Q: An aspartate on one of the target's helices sits ringed by loops from both chains of an antibody Fv. The target is a DUF2624 domain-containing protein from Bacillaceae.

Its sequence is: MKFLQHFINQRVQTITAEELLKYADGLDIPLRRREAEEIAFRLRRRRVDLFDEYQREELLREVADITGEQTARKLQKLLAMFE

The starting Fv is: VH: EVQLQQSGAELVKPGASVKLSCTASGFLAYLMAIHWVKQRPEQGLEWIGRIGMFLGSTKYDPKFQGKATITADTSSNTAYLQLSSLTSEDTAVYYCARTRSLDYWGQGTTLTVSS VL: DIVLTQSQKFMSTSVGDRVSVTCKASQNVEDEFAWYQQKPGQSPKALIYSVSNRYSGVPDRFTGSGSGTDFTLTISNVQSEDLAEYFCQQYDNYPLTFGGGTKLEIK

Backbone model:
Amino acid sequence: MKFLQHFINQRVQTITAEELLKYADGLDIPLRRREAEEIAFRLRRRRVDLFDEYQREELLREVADITGEQTARKLQKLLAMFE
Amino acid sequence: EVQLQQSGAELVKPGASVKLSCTASGFLAYLMAIHWVKQRPEQGLEWIGRIGMFLGSTKYDPKFQGKATITADTSSNTAYLQLSSLTSEDTAVYYCARTRSLDYWGQGTTLTVSS
Amino acid sequence: DIVLTQSQKFMSTSVGDRVSVTCKASQNVEDEFAWYQQKPGQSPKALIYSVSNRYSGVPDRFTGSGSGTDFTLTISNVQSEDLAEYFCQQYDNYPLTFGGGTKLEIK
Repeated sequence: MKFLQHFINQRVQTITAEELLKYADGLDIPLRRREAEEIAFRLRRRRVDLFDEYQREELLREVADITGEQTARKLQKLLAMFE
Repeated sequence: EVQLQQSGAELVKPGASVKLSCTASGFLAYLMAIHWVKQRPEQGLEWIGRIGMFLGSTKYDPKFQGKATITADTSSNTAYLQLSSLTSEDTAVYYCARTRSLDYWGQGTTLTVSS
Repeated sequence: DIVLTQSQKFMSTSVGDRVSVTCKASQNVEDEFAWYQQKPGQSPKALIYSVSNRYSGVPDRFTGSGSGTDFTLTISNVQSEDLAEYFCQQYDNYPLTFGGGTKLEIK
């Protein structure tokens, strides 16, 4: 549904560093405040379509660049659980 | 609105076990961690451990391993703290709190271990 | 474990005064540092996260400051309802740890 997908993508684009840190704590993903701030900043500056596999993979590469490979792999495994 | 509702006071005998509960509400509560904290008047606040509500992953302060077991029921957004082999040292108020910055706290559950 | 030391167990002050509660960490905790208020008979209430950020509903007279290992909670224009114990907390590394607390008495 195009409207629902748009709403989900908007939510991701407005996510804050504090929200990222709270979810990372709950999902046992290591994340520093500076890393969360950079991720949120990059997400706000572009439109990410989470329903496009290429854009999801690009996001994971950006996360790896900011946080390192271990954190990105944990996120990748978690995202695979929702597919 | 975030709320953490804890179970009522408990009076138990030494050697027994007890299971305390904490039910979380609020937006996406099932994606957050619930942390447990012990308070005794002269000992201050002690972090026991936490559970991620979605994955059930736990971490404990080593001082509480073997004493405390933290579990969760994701469908009801309820975390549990089980304390075993109770002694007078376990008499305390037990709080649940949300996320590692402990931004919201439950009302506390008083546990009294008395013979 | 990261040890947090609140060197003053008790502080006494008067309404309208300015008081500072200090906390030292045994190692750098970056900006993952918080303050709590616990009034008699109540659960702790979060005041400050990330060193200096007030939670919603916390009065402006509560100010957090510091960096690295040395942190301060300052209460300006102290009010009678500020009678409480104040705890610092680090959430940089597990286990999460708290300071021993500072009890603020209002004359």

What holds that aspartate?

A: Target D25 is hydrogen-bonded by H35, R50 and R100 of the heavy chain (HC) and Y94 of the light chain (LC), with numbering sequential along each chain. All structures and outcomes here are computed predictions, untested by experiment.

Q: Relative to the start, is HC G52F + LC E32W a tighter or a looser binder?

A: Far looser, by prediction. HC G52 grazes target G26, and LC E32 forms a salt bridge with target R33. The mutant has no reliable pose, so crowding by either ring, or the lost charge, is only a possible cause. The starting design stays.

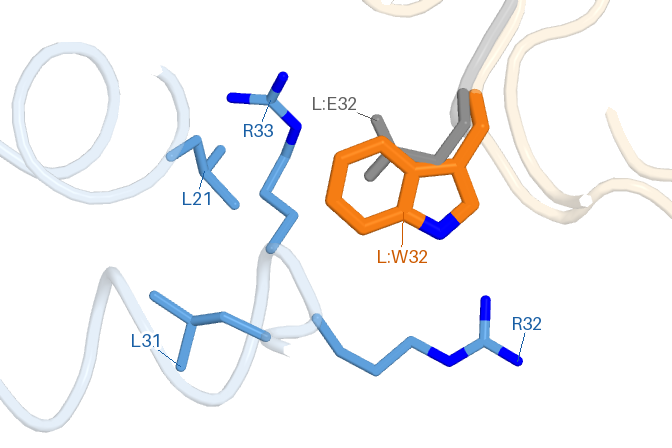
LC E32W is laid onto the earlier pose, with the old side chain gray, the new one orange and target L21, L31, R32 and R33 blue. These views use one predicted model apiece and draw its polar contacts as dashes; the text goes by what most predictions agree on, which may be fewer bonds.

Q: How would you describe the impact of HC D103T + LC Y91F on binding?

A: Negative, the prediction says. HC D103 in CDR-H3 pairs with target K22, while LC Y91 only brushes target R33. Threonine cannot supply that negative charge, which may explain the decline, though the mutant's placement is uncertain and neither replacement appears alone.

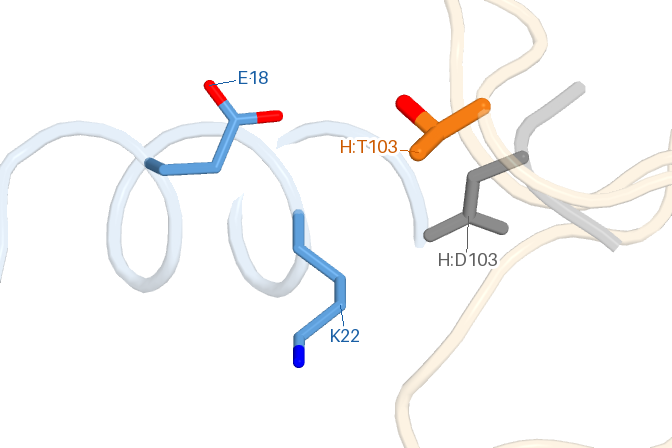
HC D103T is shown with target E18 and K22.

Q: Before I put HC R50M + LC Y91R on the order sheet, does it hurt binding?

A: Yes, predicted binding suffers. HC R50 in CDR-H2 bonds to the backbone of target D25 and pairs with target D28, and methionine's side chain can do neither. LC R91 might also repel target R33, but no dependable pose shows this.

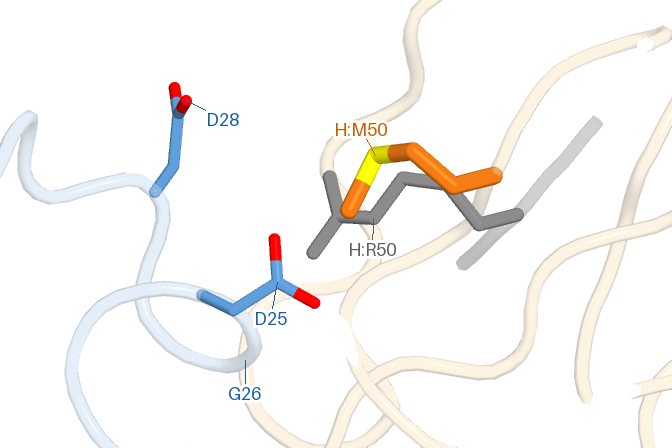
HC R50M is shown with target D25, G26 and D28.

Q: Is HC G52S + LC D31K a poorer binder than the best design so far?

A: No, it is predicted to be equivalent. HC S52 gains a hydrogen bond to the backbone of target G26, but LC position 31 loses its salt bridge to target R33, and HC L55 leaves target M81. Gains and losses may cancel, and the mutant is not carried forward.

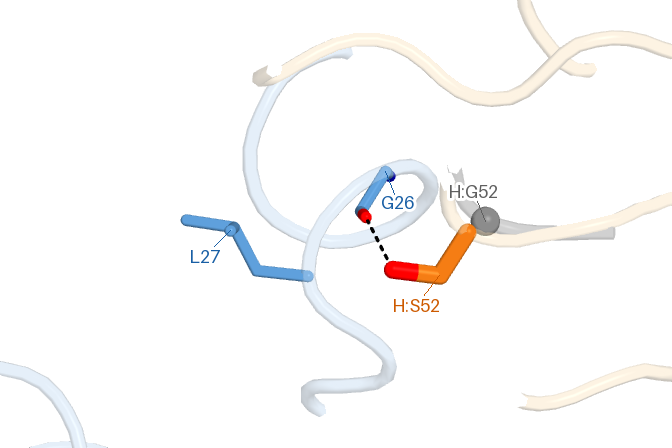
HC G52S is shown with target G26 and L27.

Q: If I drop HC K59G + HC R100S from the panel, do I miss a better binder?

A: No, drop it; computed binding declines. HC K59 pairs with target D28, and HC R100 lies against target D25, bonding to it through the main chain. Removing long, positive side chains beside these acids plausibly costs attraction, although the mutant cannot be placed with confidence.

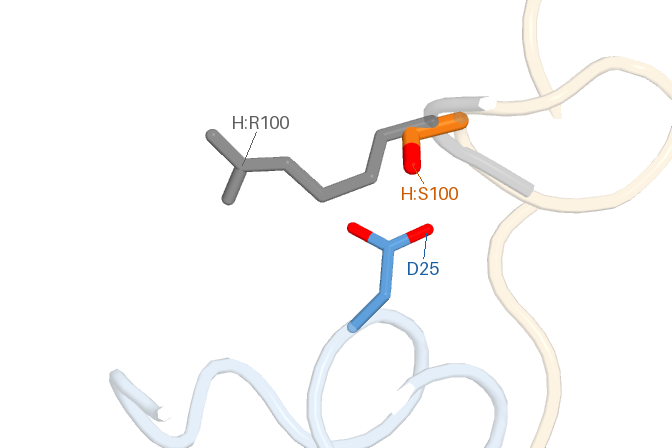
HC R100S is shown with target D25.

Q: Would HC L31Q + LC Y94T be worth keeping?

A: No, binding is expected to decline. HC L31 rests on target Y23, and LC Y94 hydrogen-bonds to target D25. Glutamine may be too polar for the ring, or threonine too short to reach the aspartate; the pose is too uncertain to say.

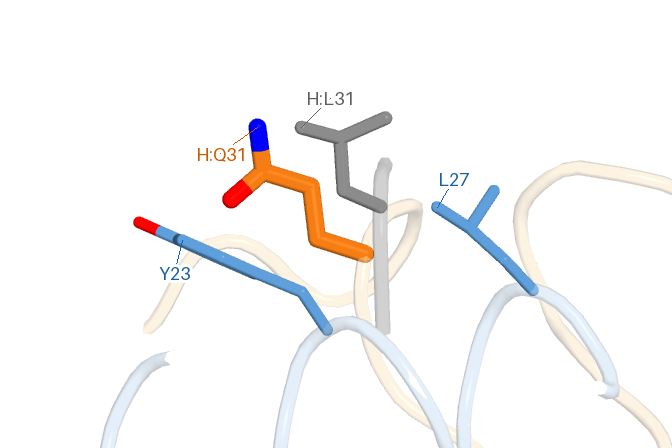
HC L31Q is shown with target Y23 and L27.

Q: Is HC F54L + HC R100Y tighter or looser than the best design so far?

A: Far tighter, by prediction, and both replacements are carried forward. Where HC R100 engages only target D25, Y100 lies across target L21, K22 and D25 and hydrogen-bonds to target E18. HC L54 keeps target L27 but gives up the phenylalanine's contacts with target M81 and F82.

Elsewhere, HC S57 and S101 gain hydrogen bonds to target D28 and K22 respectively, while HC L28, M32 and A33 lose some packing. A ring covering the helix with its hydroxyl anchored is a plausible source of the gain, but the leucine's share cannot be separated out.

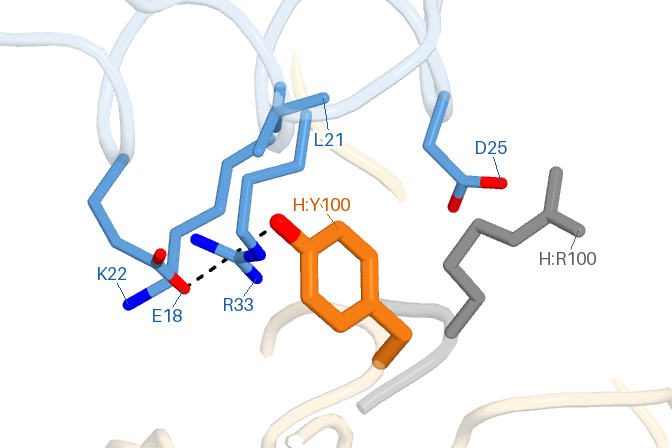
HC R100Y is shown with target E18, L21, K22, D25 and R33.

Q: What impact does HC F27V + HC I34M have on binding?

A: A positive one, as modelled, making this the best design so far. HC V27 touches target F7 as the phenylalanine does, and HC position 34 has no lasting target contact either way. Their neighbours gain, however: HC L28 reaches target F7 and I8, and HC L31 reaches target L27. Either replacement may let CDR-H1 settle against this hydrophobic surface.

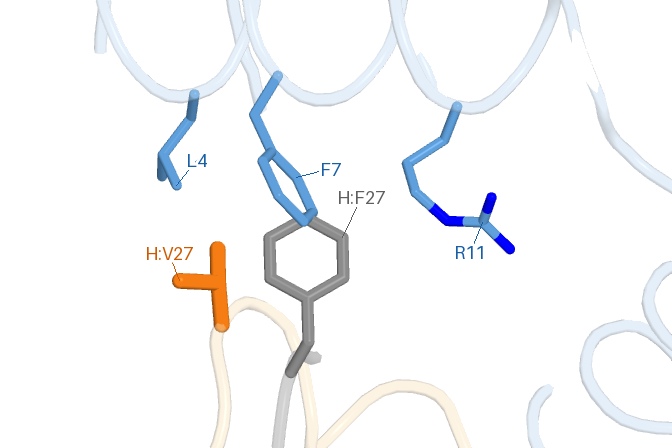
HC F27V is shown with target L4, F7 and R11.

Q: Before I order HC L31E + LC E32V, does it hurt binding?

A: Yes, predicted binding suffers badly, and no trustworthy pose emerges. HC L31 sits against target Y23 and L27, where a carboxylate would probably be costly to bury. Valine also cannot keep the salt bridge from LC E32 to target R33.

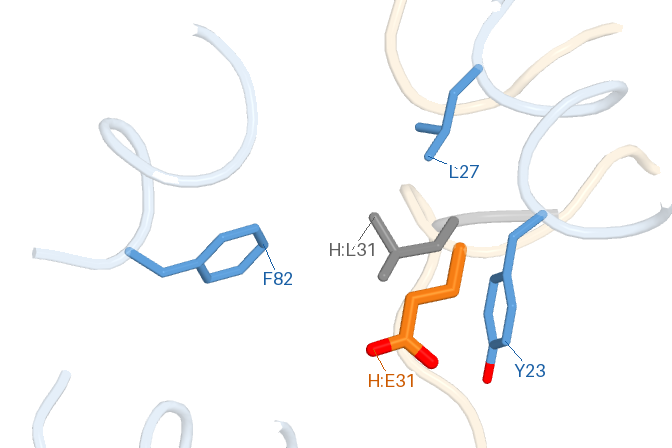
HC L31E is laid onto the earlier pose beside target Y23, L27 and F82.

Q: Is HC L28G + HC S101A a poorer binder than the best design so far?

A: Yes, it is predicted to be poorer. Glycine gives up the leucine's packing against target L4, F7 and I8, and alanine lacks the hydroxyl that bonds to target K22. HC L31 also slips off target L27. Both the hydrophobic and the polar losses could contribute.

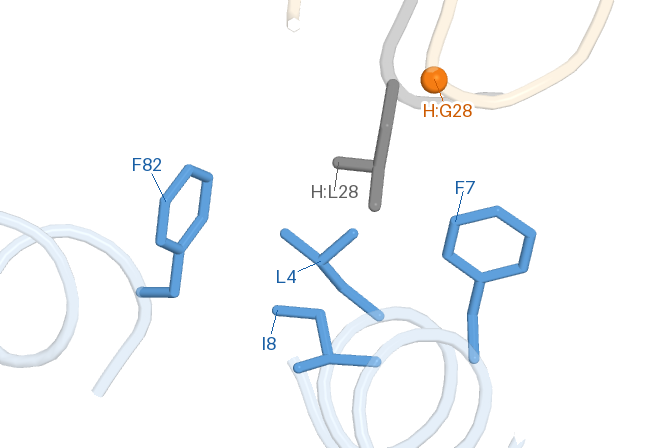
HC L28G is shown with target L4, F7, I8 and F82.

Q: Would dropping HC G52S + LC F33L mean missing a better binder?

A: Yes, keep it; modelled binding improves, and it becomes the best design so far. HC S52 again bonds to the backbone of target G26, which glycine merely grazes. HC R50 moves its salt bridge from target D25 to D28, and HC Y30 loosens from target F82.

Serine seems small enough for this spot, and this time no lysine at LC position 31 accompanies it. LC position 33 makes no stable target contact before or after, but could help indirectly.

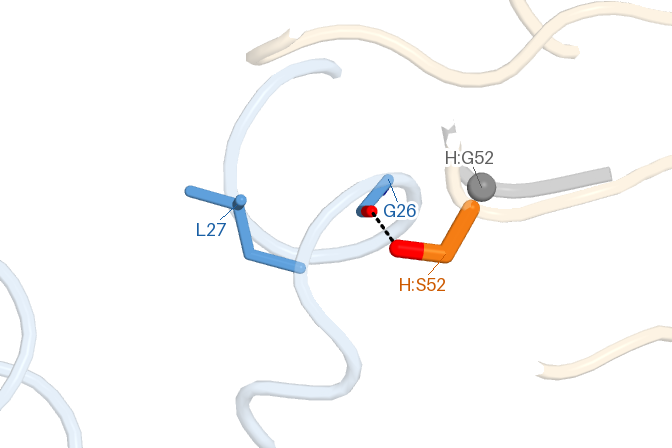
HC G52S is shown beside target G26 and L27.

Q: If HC M32L + HC S101T were adopted, would it be worth keeping?

A: Not especially; predicted binding barely changes, so it is left out. HC L32 keeps target Y23 and adds target K22, while HC T101 preserves the hydrogen bond to that lysine and leans against it. LC E32 loses its bridge to target R33, perhaps offsetting the extra packing.

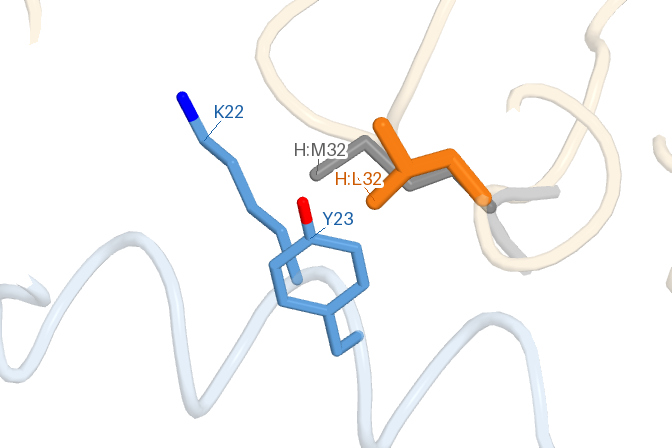
HC M32L is shown with target K22 and Y23.

Q: Does HC S57N + LC Y91K bind more tightly or more loosely?

A: Far more loosely, by prediction. HC S57 hydrogen-bonds to target D28, and LC Y91 only skims target E18. Asparagine can also donate hydrogen bonds, and the mutant has no convincing pose, so the contacts do not explain a drop this large.

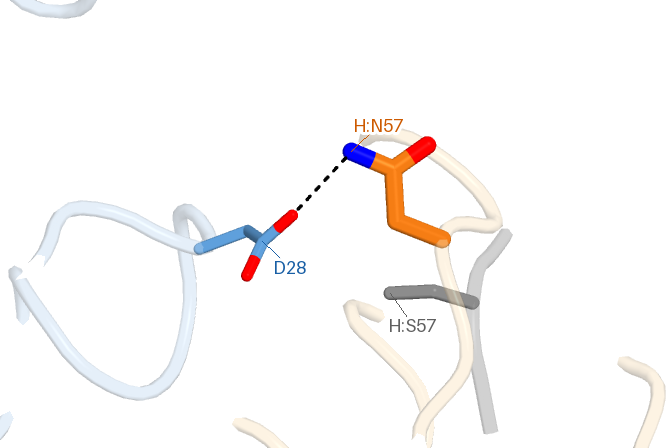
HC S57N is shown with target D28.

Q: How would you describe the impact of HC S57D + LC Y49H?

A: Negative, as computed. HC position 57 trades its hydrogen bond for a negative charge close to target D28, suggesting repulsion. In the framework, LC H49 rests on target E18 just as the tyrosine does, while the bridge from LC E32 to target R33 disappears.

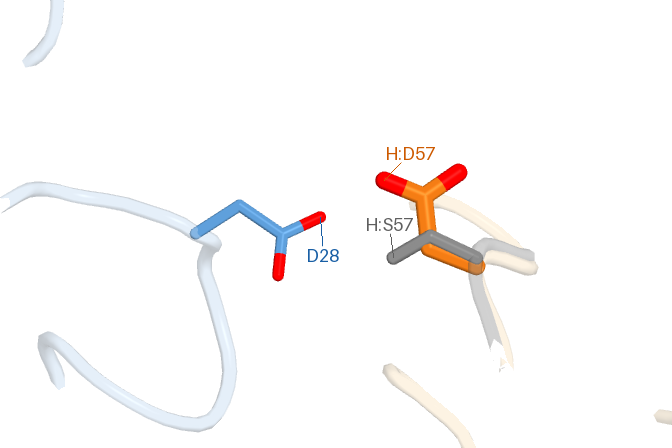
HC S57D is shown with target D28.

Q: Before HC Y30L + LC S50R goes on the order sheet, does it hurt binding?

A: Yes, binding is predicted to suffer. LC S50 hardly reaches target E18 and R33, whereas arginine presses on both, bringing like charges together at R33. HC position 30 loses its faint touch on target F82, and HC L28 comes away from target L4, F7 and I8. Repulsion, lost packing or both may be responsible.

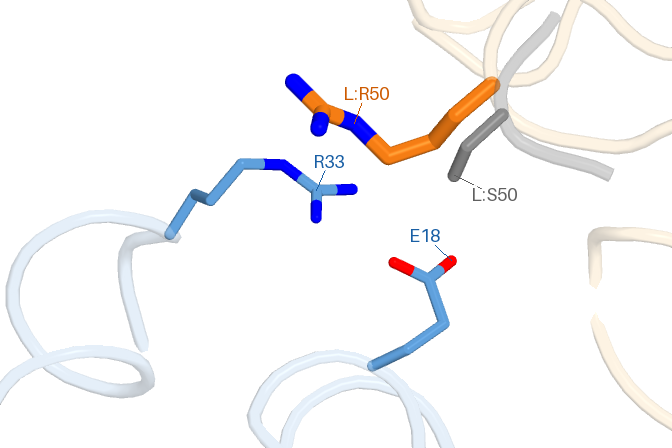
LC S50R is shown with target E18 and R33.

Q: Which design comes out best overall?

A: The one carrying HC F27V + HC I34M + HC G52S + HC F54L + HC R100Y + LC F33L. It is predicted to bind far better than the start, with a confidently modelled interface.

Its sequence is: VH: EVQLQQSGAELVKPGASVKLSCTASGVLAYLMAMHWVKQRPEQGLEWIGRISMLLGSTKYDPKFQGKATITADTSSNTAYLQLSSLTSEDTAVYYCARTYSLDYWGQGTTLTVSS VL: DIVLTQSQKFMSTSVGDRVSVTCKASQNVEDELAWYQQKPGQSPKALIYSVSNRYSGVPDRFTGSGSGTDFTLTISNVQSEDLAEYFCQQYDNYPLTFGGGTKLEIK

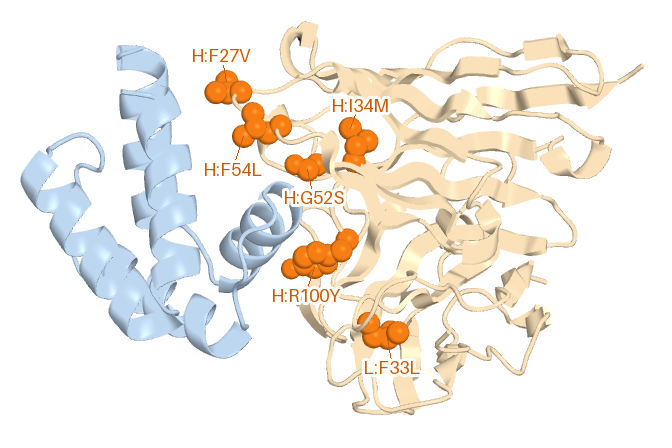
The whole final complex is shown with the target pale blue, the binder pale orange and side chains that differ from the start as orange spheres.

Q: What does this target want from a binder?

A: The replacements come in pairs, so individual preferences are inferences. The predictions favor tyrosine at HC 100, spanning the target helix from E18 to D25, with LC Y94 bonding to that aspartate. Target K22 suits an acid at HC 103 and a small hydroxyl side chain at HC 101. Around target G26 and D28, they favor serines at HC 52 and 57 and arginine at HC 50.

Aliphatic side chains at HC 27, 28, 31 and 54 suit the target's hydrophobic surface, including F7, I8, Y23 and L27. Glutamate at LC 32 is worth keeping near target R33, although one mutant loses that bridge without a net predicted cost.

The predictions argue against bulk at HC 52, glycine at HC 28, polar residues at HC 31, replacing LC Y91, and placing like charges against target D28 or R33.